# Designing a minibinder against a YbhB/YbcL family protein

The target is a YbhB/YbcL family Raf kinase inhibitor-like protein from a Dependentiae bacterium.

Target sequence: MLAATSCSVDAFRRRGYKKGTKAKTVTTFVLQSSAFARNGDIPEEYTCDGRDVSPPLRWENVPKETKSFALLCEDPDAVGGKVWVHWVLFNIPANVRDLSADVQASSIGAVEGTTSWRATKYGGPCPPLKKHRYVFTVYALNVPKLQLTTAAKHSALKRAMKEHTLGKAVLIGRYQRPKNRAEKSR

Starting binder sequence: QEEEEEERELERMYLMFIARRLLRNYEAQKGSSKKFIAMLKRMINLLQNKEEEEFKKLFQEFLDEIE

Backbone model:
Amino acid sequence: MLAATSCSVDAFRRRGYKKGTKAKTVTTFVLQSSAFARNGDIPEEYTCDGRDVSPPLRWENVPKETKSFALLCEDPDAVGGKVWVHWVLFNIPANVRDLSADVQASSIGAVEGTTSWRATKYGGPCPPLKKHRYVFTVYALNVPKLQLTTAAKHSALKRAMKEHTLGKAVLIGRYQRPKNRAEKSR
Amino acid sequence: QEEEEEERELERMYLMFIARRLLRNYEAQKGSSKKFIAMLKRMINLLQNKEEEEFKKLFQEFLDEIE
């Protein structure tokens, strides 16, 4: 009765198909942070409960032909069934492989667009209820520059990237605000 | 009963933070919609008066319109 439903998931996971093409040595485009693990908790420093600055980020194994990067931070768990956009960053030069904590976009020649906070800078996790996911995505682009300004929202960025994206890498962090402010202050 | 009221109070506090942060950002930008500023001010008022269901309706309307 209860056990019968699990088998189909295992069938999908099982090794049953070998690649029909010649194997290639492939290194996967990957995004990481020194501040939190994949699916791990984002330190308060990078949230509205702390300094509200961007976390350190690093990517590797960049797609061939990459001429710039763009980056989004999105909360898909936001109130009202909307995606809350926490960071819009683009025109990151092709030679950049990391962003230090609290990066100043202009210092690396990048541009920050408009978030759901109506600001042109990173605004950290600030979920009013429950633990939310914060999805950082870096996009490798085949053009050196997108024709966008600080007015660009995530939708304009996604449209501008559509025909230029060589690959993307995703890092998910999680955050829940303290249930008791007194507990945090103590 | 008290635990539930404490959770509602905490949620109201965090929603108030969000609404006030949005209002500050909208007011700081030239040309911001007077309609959205008025909606945000009303949201803050609704939260102050503990009118949570009306706040949720207005917040949803706001979210639908800014996208």

All structures and outcomes here are computational predictions, with no experimental confirmation.

1. Problem: Does E11Q+L22E+Q29L make the binder stick better to the target? Solution: No, predicted binding is far worse, so the starting design remains the parent sequence. The mutant cannot be placed reliably. In the parent, Glu11 touches the target's Leu129, Leu22 rests against its Trp84 and Trp117, and Gln29 hydrogen-bonds to its Arg118. A carboxylate beside the tryptophans is probably costly, and a leucine side chain cannot supply that hydrogen bond.

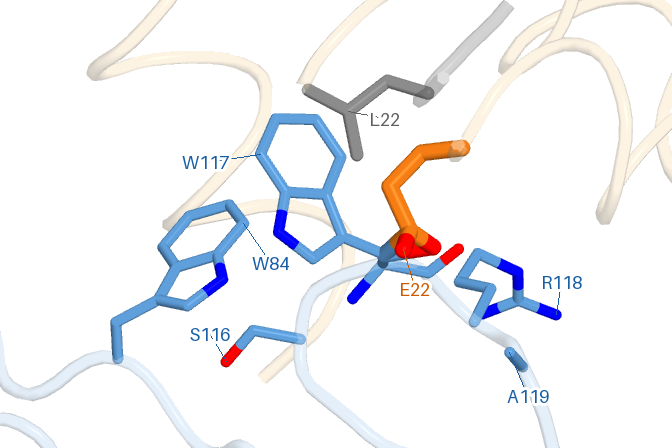
L22E beside target Trp84 and Trp117, with the old side chain gray, the new one orange and target residues blue. The close-ups each come from a single predicted structure, whose polar contacts are dashed; only those that persist from model to model count as bonds in the text.

2. Problem: Does L10K+L22I+Q29E leave binding better or worse than in the parent sequence? Solution: Far worse, by prediction, with no dependable binding arrangement. Binder Leu10, in the first helix, normally lies against target Lys179, where another lysine may be repelled. The other substitutions reshape the side chain facing the target's tryptophans and add a charge near its Arg118, so the blame cannot be assigned.

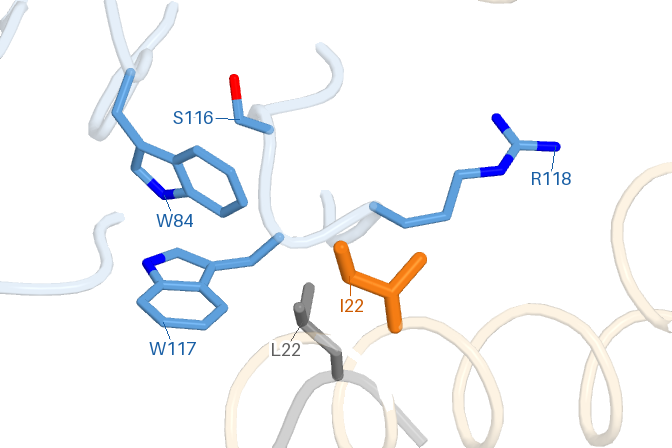
L22I with target Trp84, Trp117 and Arg118.

3. Problem: Following I18T+R21Y+L22F, how does the binder compare with the parent sequence? Solution: It is predicted to bind far worse, and its placement is uncertain. The parent's Ile18 sits against target Trp117 and Pro128, while its Arg21 forms a salt bridge with target Asp52. Threonine offers less nonpolar surface, tyrosine lacks the positive charge, and phenylalanine may crowd the target's tryptophans.

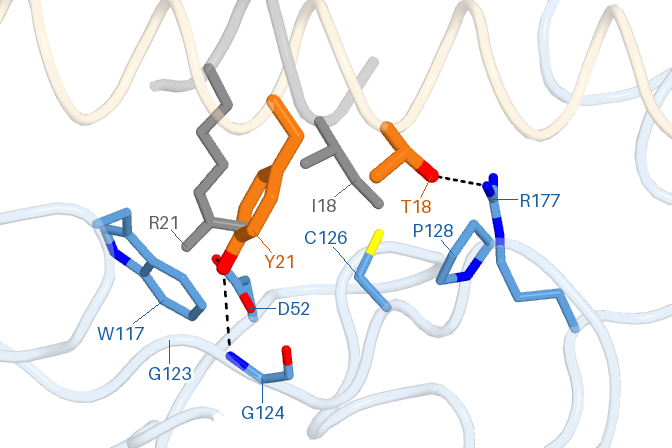
R21Y and I18T near target Asp52, Trp117 and Pro128.

4. Problem: Does Y14A+L22F+L63M improve the binder's hold? Solution: No, modelled binding falls sharply, and no clear pose emerges. Alanine removes the ring of binder Tyr14, which meets target Pro128 and Arg177, along with its hydrogen bond to the target's Pro178 backbone. Binder Leu22 and Leu63 both touch target Trp84, so replacing them may disturb a second patch.

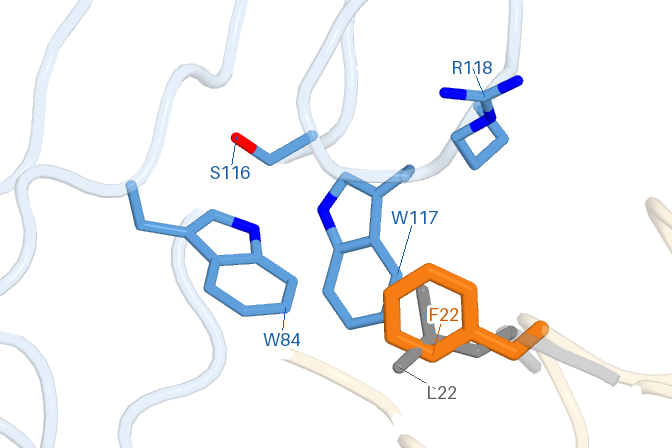
L22F alongside target Trp84 and Trp117.

5. Problem: Is binding better or worse with L10D+L22I+E67D? Solution: Far worse in the prediction, despite new salt bridges from binder Asp10 to target Arg181 and from binder Asp67 to target Lys82. Binder Ile22 keeps the target's Trp84 but trades its Trp117 for Arg118. Binder Ile18 also leaves target Pro128, and binder Tyr14 loses its hydrogen bond. The added charge pairs apparently cannot offset a poorer fit along the first helix.

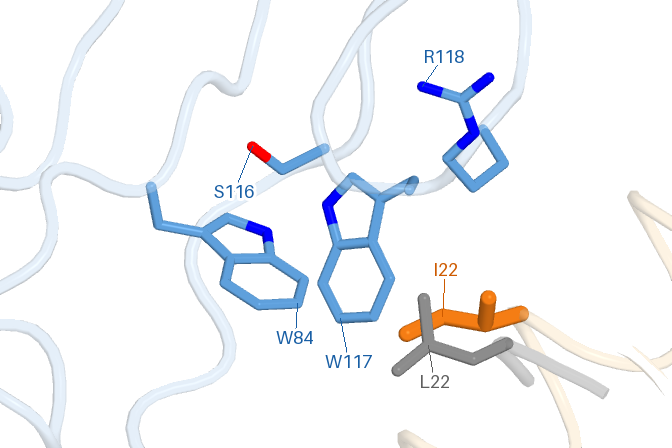
L22I among target Trp84, Ser116, Trp117 and Arg118.

6. Problem: How does I18L+R21L+L63F compare with the parent sequence? Solution: Its computed binding is much weaker, with no trustworthy pose. Leucine at binder position 21 cannot pair with target Asp52, a plausible cost shared with the earlier tyrosine. Altered branching at position 18 and a ring at 63 may also fit poorly against target Trp117 and Trp84, respectively.

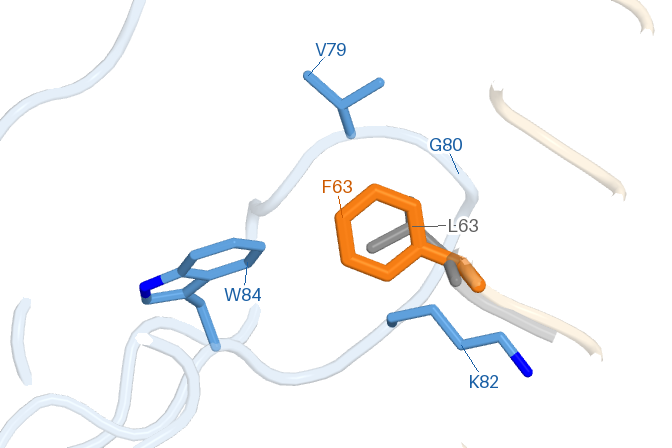
L63F, overlaid on the parent's pose, near target Lys82 and Trp84.

7. Problem: Does I18K+N25E+I66E help the binder stick? Solution: No, it is expected to bind far worse, and its position is unresolved. Lysine brings a charge to the nonpolar contact with target Trp117 and Pro128. Glutamate may also disrupt the hydrogen bond from binder Asn25 to the target's Trp117 backbone. Binder Ile66 bonds to target Lys153 through its own backbone, making that substitution harder to interpret.

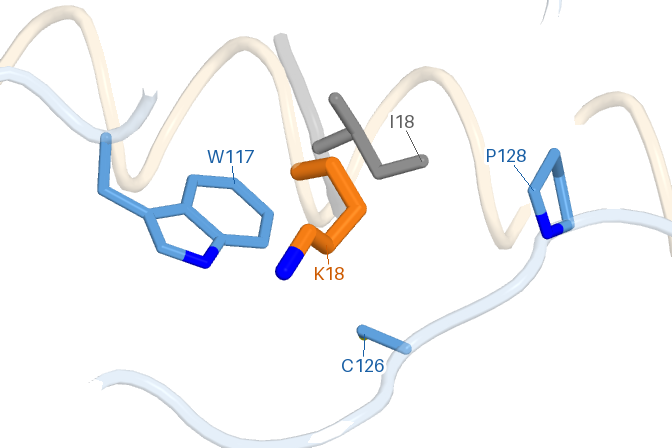
I18K, overlaid on the parent's pose, with target Trp117, Cys126 and Pro128.

8. Problem: Does M13D+N25L+E67L strengthen or weaken binding? Solution: It greatly weakens predicted binding, leaving no reliable complex to inspect. In the parent, Met13 touches target Arg181 and the terminal Glu67 has no steady partner. Leucine at binder position 25 cannot make asparagine's side-chain hydrogen bond to the target's Trp117 backbone, which is one possible cause.

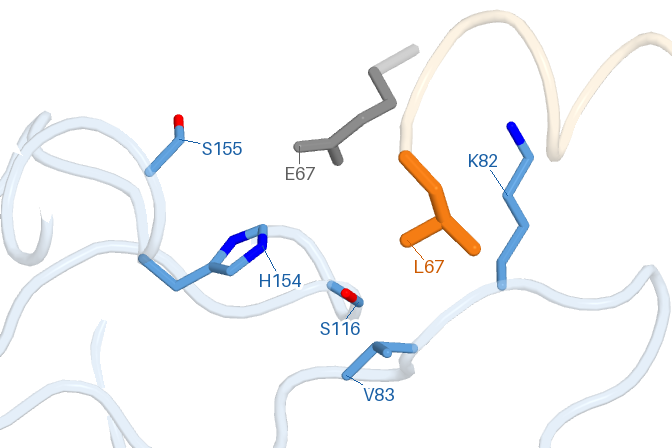
E67L, overlaid on the parent's pose, near target Lys82 and His154.

9. Problem: After L15I+Y26T+L63Y, how does the binder fare against the parent sequence? Solution: It binds far worse in the model. Binder Ile15 loses leucine's contact with target Pro128, and the short Thr26 only grazes target Arg118. Binder Tyr63 meets the target's Gly80 and Lys82 but misses its Trp84. Hydrogen bonds from binder Gln29 and Gln60 disappear too, suggesting that both contacting helices loosen.

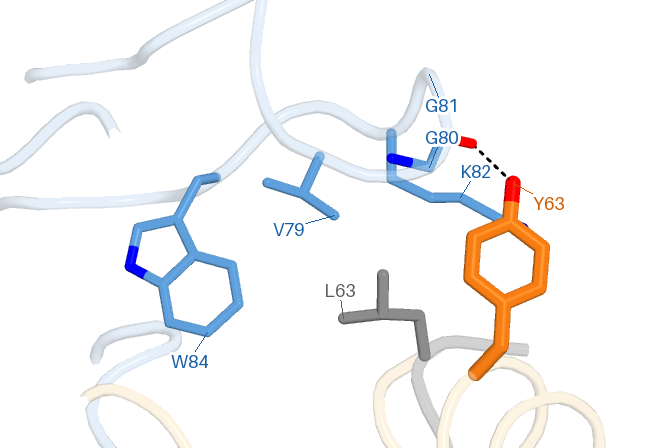
L63Y beside target Gly80, Lys82 and Trp84.

10. Problem: Does Y26D+Q29E+L63F give a tighter binder? Solution: No, predicted binding drops steeply and the binder shifts. Acidic residues might seem natural partners for target Arg118, yet binder Asp26 hardly reaches it and Glu29 loses glutamine's hydrogen bond. Binder Phe63 keeps the target's Lys82 but loses its Trp84. Opposite charges presumably help only when the geometry lets them meet.

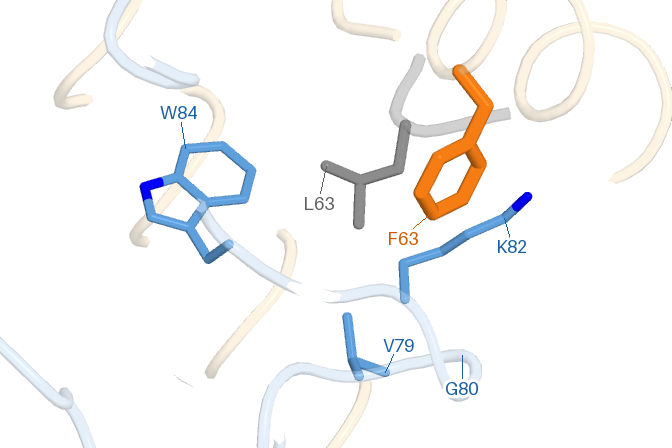
L63F with target Val79, Lys82 and Trp84.

11. Problem: Is the binder better or worse off with Y14E+Q29H+F59W? Solution: Far worse, as computed. In a shifted pose, binder Glu14 lies against the target's nonpolar Val79, Pro128 and Leu129, probably a poor setting for a charge, and tyrosine's hydrogen bond is gone. Binder His29 finds no lasting partner, while position 59 trades the target's Val79 for its Trp84.

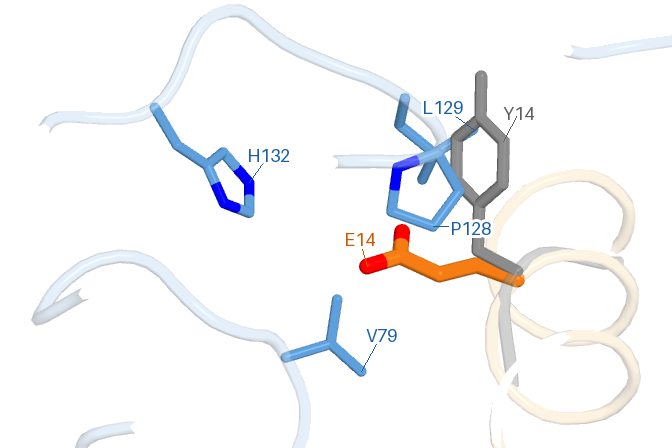
Y14E near target Val79, Pro128 and Leu129, with the parent overlaid on the mutant's pose.

12. Problem: Following E11F+M13R+Y14N, how does binding compare? Solution: It is predicted to be better, and this mutant becomes the parent sequence. Binder Phe11 covers the target's Pro128 as well as its Leu129, matching a ring to a nonpolar patch. Binder Asn14 hydrogen-bonds to the target's Pro128 backbone and Arg177, while binder Arg13 only brushes target Arg181. Asparagine's amide can both donate and accept hydrogen bonds, which may set it apart from alanine and glutamate here, though no substitution is tested alone.

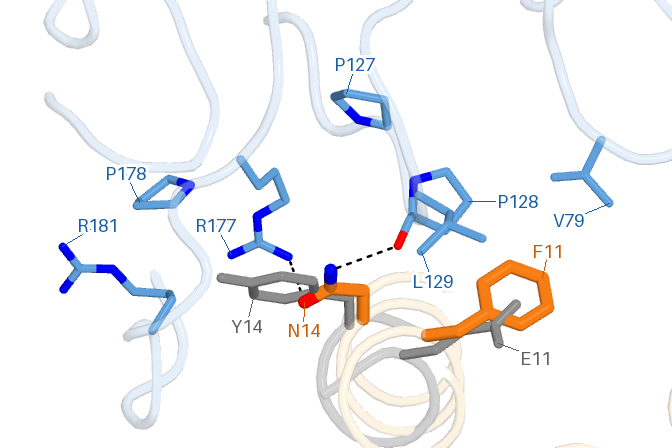
Y14N and E11F beside target Pro128, Leu129 and Arg177.

13. Problem: Does F11L+F17L+I66L improve on the new parent sequence? Solution: No, modelled binding is worse. Binder Leu11 retains target Pro128 and Leu129, but Leu17 loses the phenylalanine's contacts with target Cys48 and Cys126, perhaps for lack of reach. The backbone hydrogen bond from binder position 66 to target Lys153 also goes.

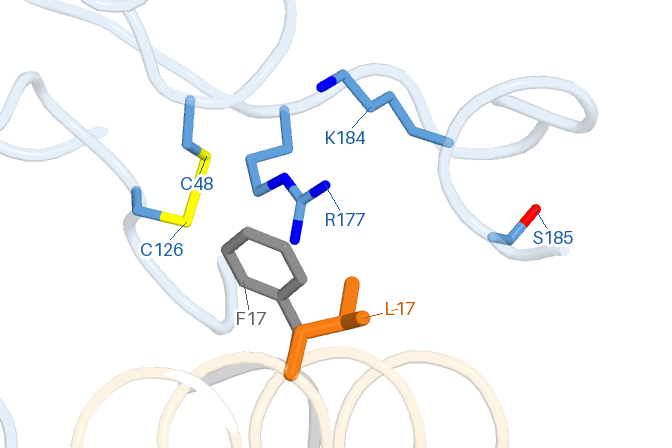
L17 replacing phenylalanine (F17L), with target Cys48, Cys126 and Arg177.

14. Problem: Does R21K+Y26E+Q60N leave binding better or worse? Solution: Neither; predicted binding is about equal, and the parent sequence stays. Binder Lys21 preserves both the salt bridge to target Asp52 and the contact with target Trp117. Binder Glu26, longer than the earlier aspartate, pairs with target Arg118. Binder Asn60 loses target Gly80 and binder Asp64 loses target Lys82, but new packing elsewhere may balance these losses.

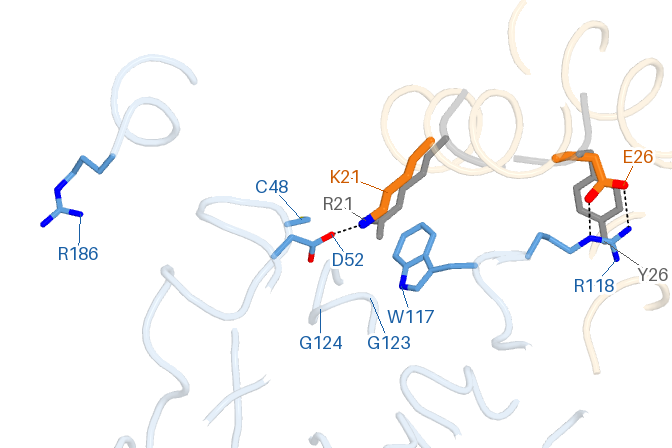
R21K and Y26E with target Asp52, Trp117 and Arg118.

15. Problem: How does E7Q+F17G+L22Q measure up to the parent sequence? Solution: It is expected to bind far worse, and its pose moves. Binder Gly17 has no side chain to offer the target's cysteines and may destabilize the helix. The binder's polar Gln22 keeps target Trp117 but loses target Trp84, its Gln7 scarcely reaches target Leu129, and its Asn14 separates from target Arg177.

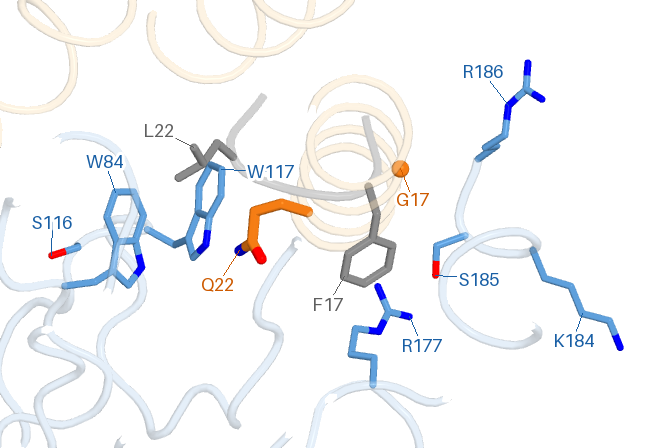
F17G and L22Q with target Trp84, Trp117 and Arg177.

16. Problem: Does F17M+I18L+L63K make the binder stick better? Solution: No, computed binding is far worse. Binder Met17 holds the target's Cys126 but not its Cys48. Binder Lys63 exchanges leucine's packing against target Lys82 and Trp84 for hydrogen bonds to the target's backbone. Lost nonpolar contact may be responsible. Binder Leu18 keeps its partners and adds target Cys126, so its contacts do not explain the decline.

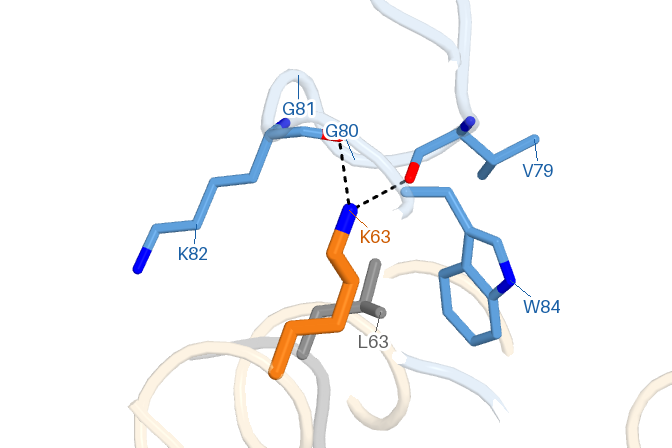
L63K near target Val79, Lys82 and Trp84.

17. Problem: Is binding better or worse after L15M+L22V+K56M? Solution: Better, by prediction, and these substitutions are kept. Binder Met56, in the third helix, settles against the nonpolar target Val79, where lysine has no steady contact. Binder Met15 retains target Pro128, and binder Val22 retains target Trp84 and Trp117. Binder Ile18 now reaches target Trp84 too, possibly because valine leaves more room than leucine or isoleucine. The individual contributions cannot be separated.

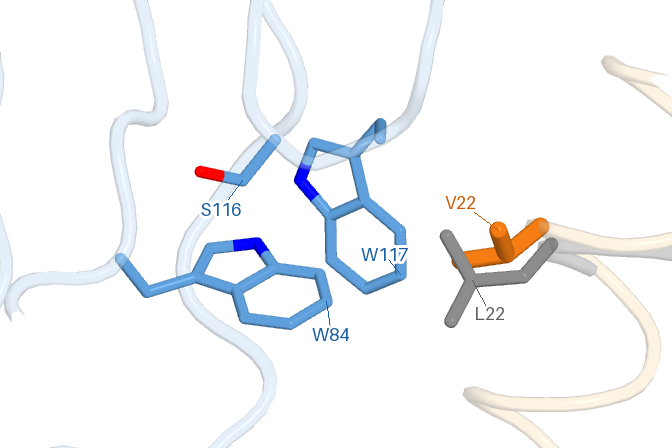
L22V beside target Trp84, Ser116 and Trp117.

The best design overall carries E11F+M13R+Y14N+L15M+L22V+K56M. Its interface is confidently modelled, and it is predicted to bind better than the starting design.

Final binder sequence: QEEEEEERELFRRNMMFIARRVLRNYEAQKGSSKKFIAMLKRMINLLQNKEEEEFMKLFQEFLDEIE

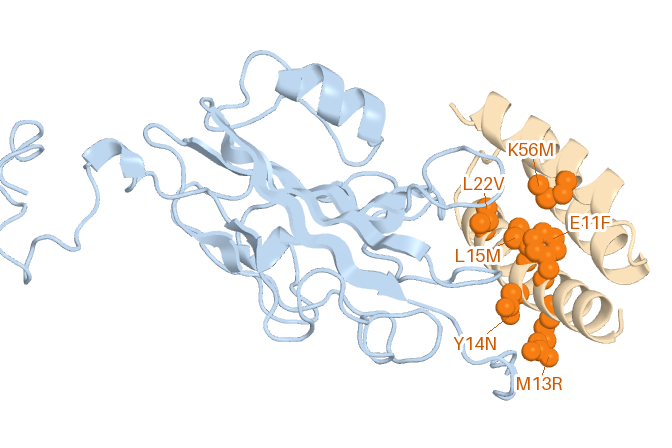
The final complex, with the target pale blue, the binder pale orange and side chains that differ from the start as orange spheres.

The predictions favor a first helix with a closely fitted nonpolar face. Binder Phe11 and Met15 cover the patch around target Pro128, binder Phe17 meets target Cys48 and Cys126, and binder Ile18 and a compact Val22 sit against target Trp84 and Trp117. On the binder's third helix, Met56, Phe59 and Leu63 extend that face across the target's stretch from Val79 to Trp84.

Around it, they favor polar groups of the right reach: binder Asn14 for the target's Pro128 backbone and Arg177, arginine or apparently lysine at position 21 for target Asp52, and binder Asn25 and Gln29 for target Trp117 and Arg118. They argue against shrinking binder Phe17, putting polar or charged residues at 18 or 22, removing the positive charge at 21, or placing rings at 22 or 63. Even the conservative I18L and L22I appear only in mutants predicted to bind far worse. Because every mutant combines substitutions, each of these preferences remains an inference.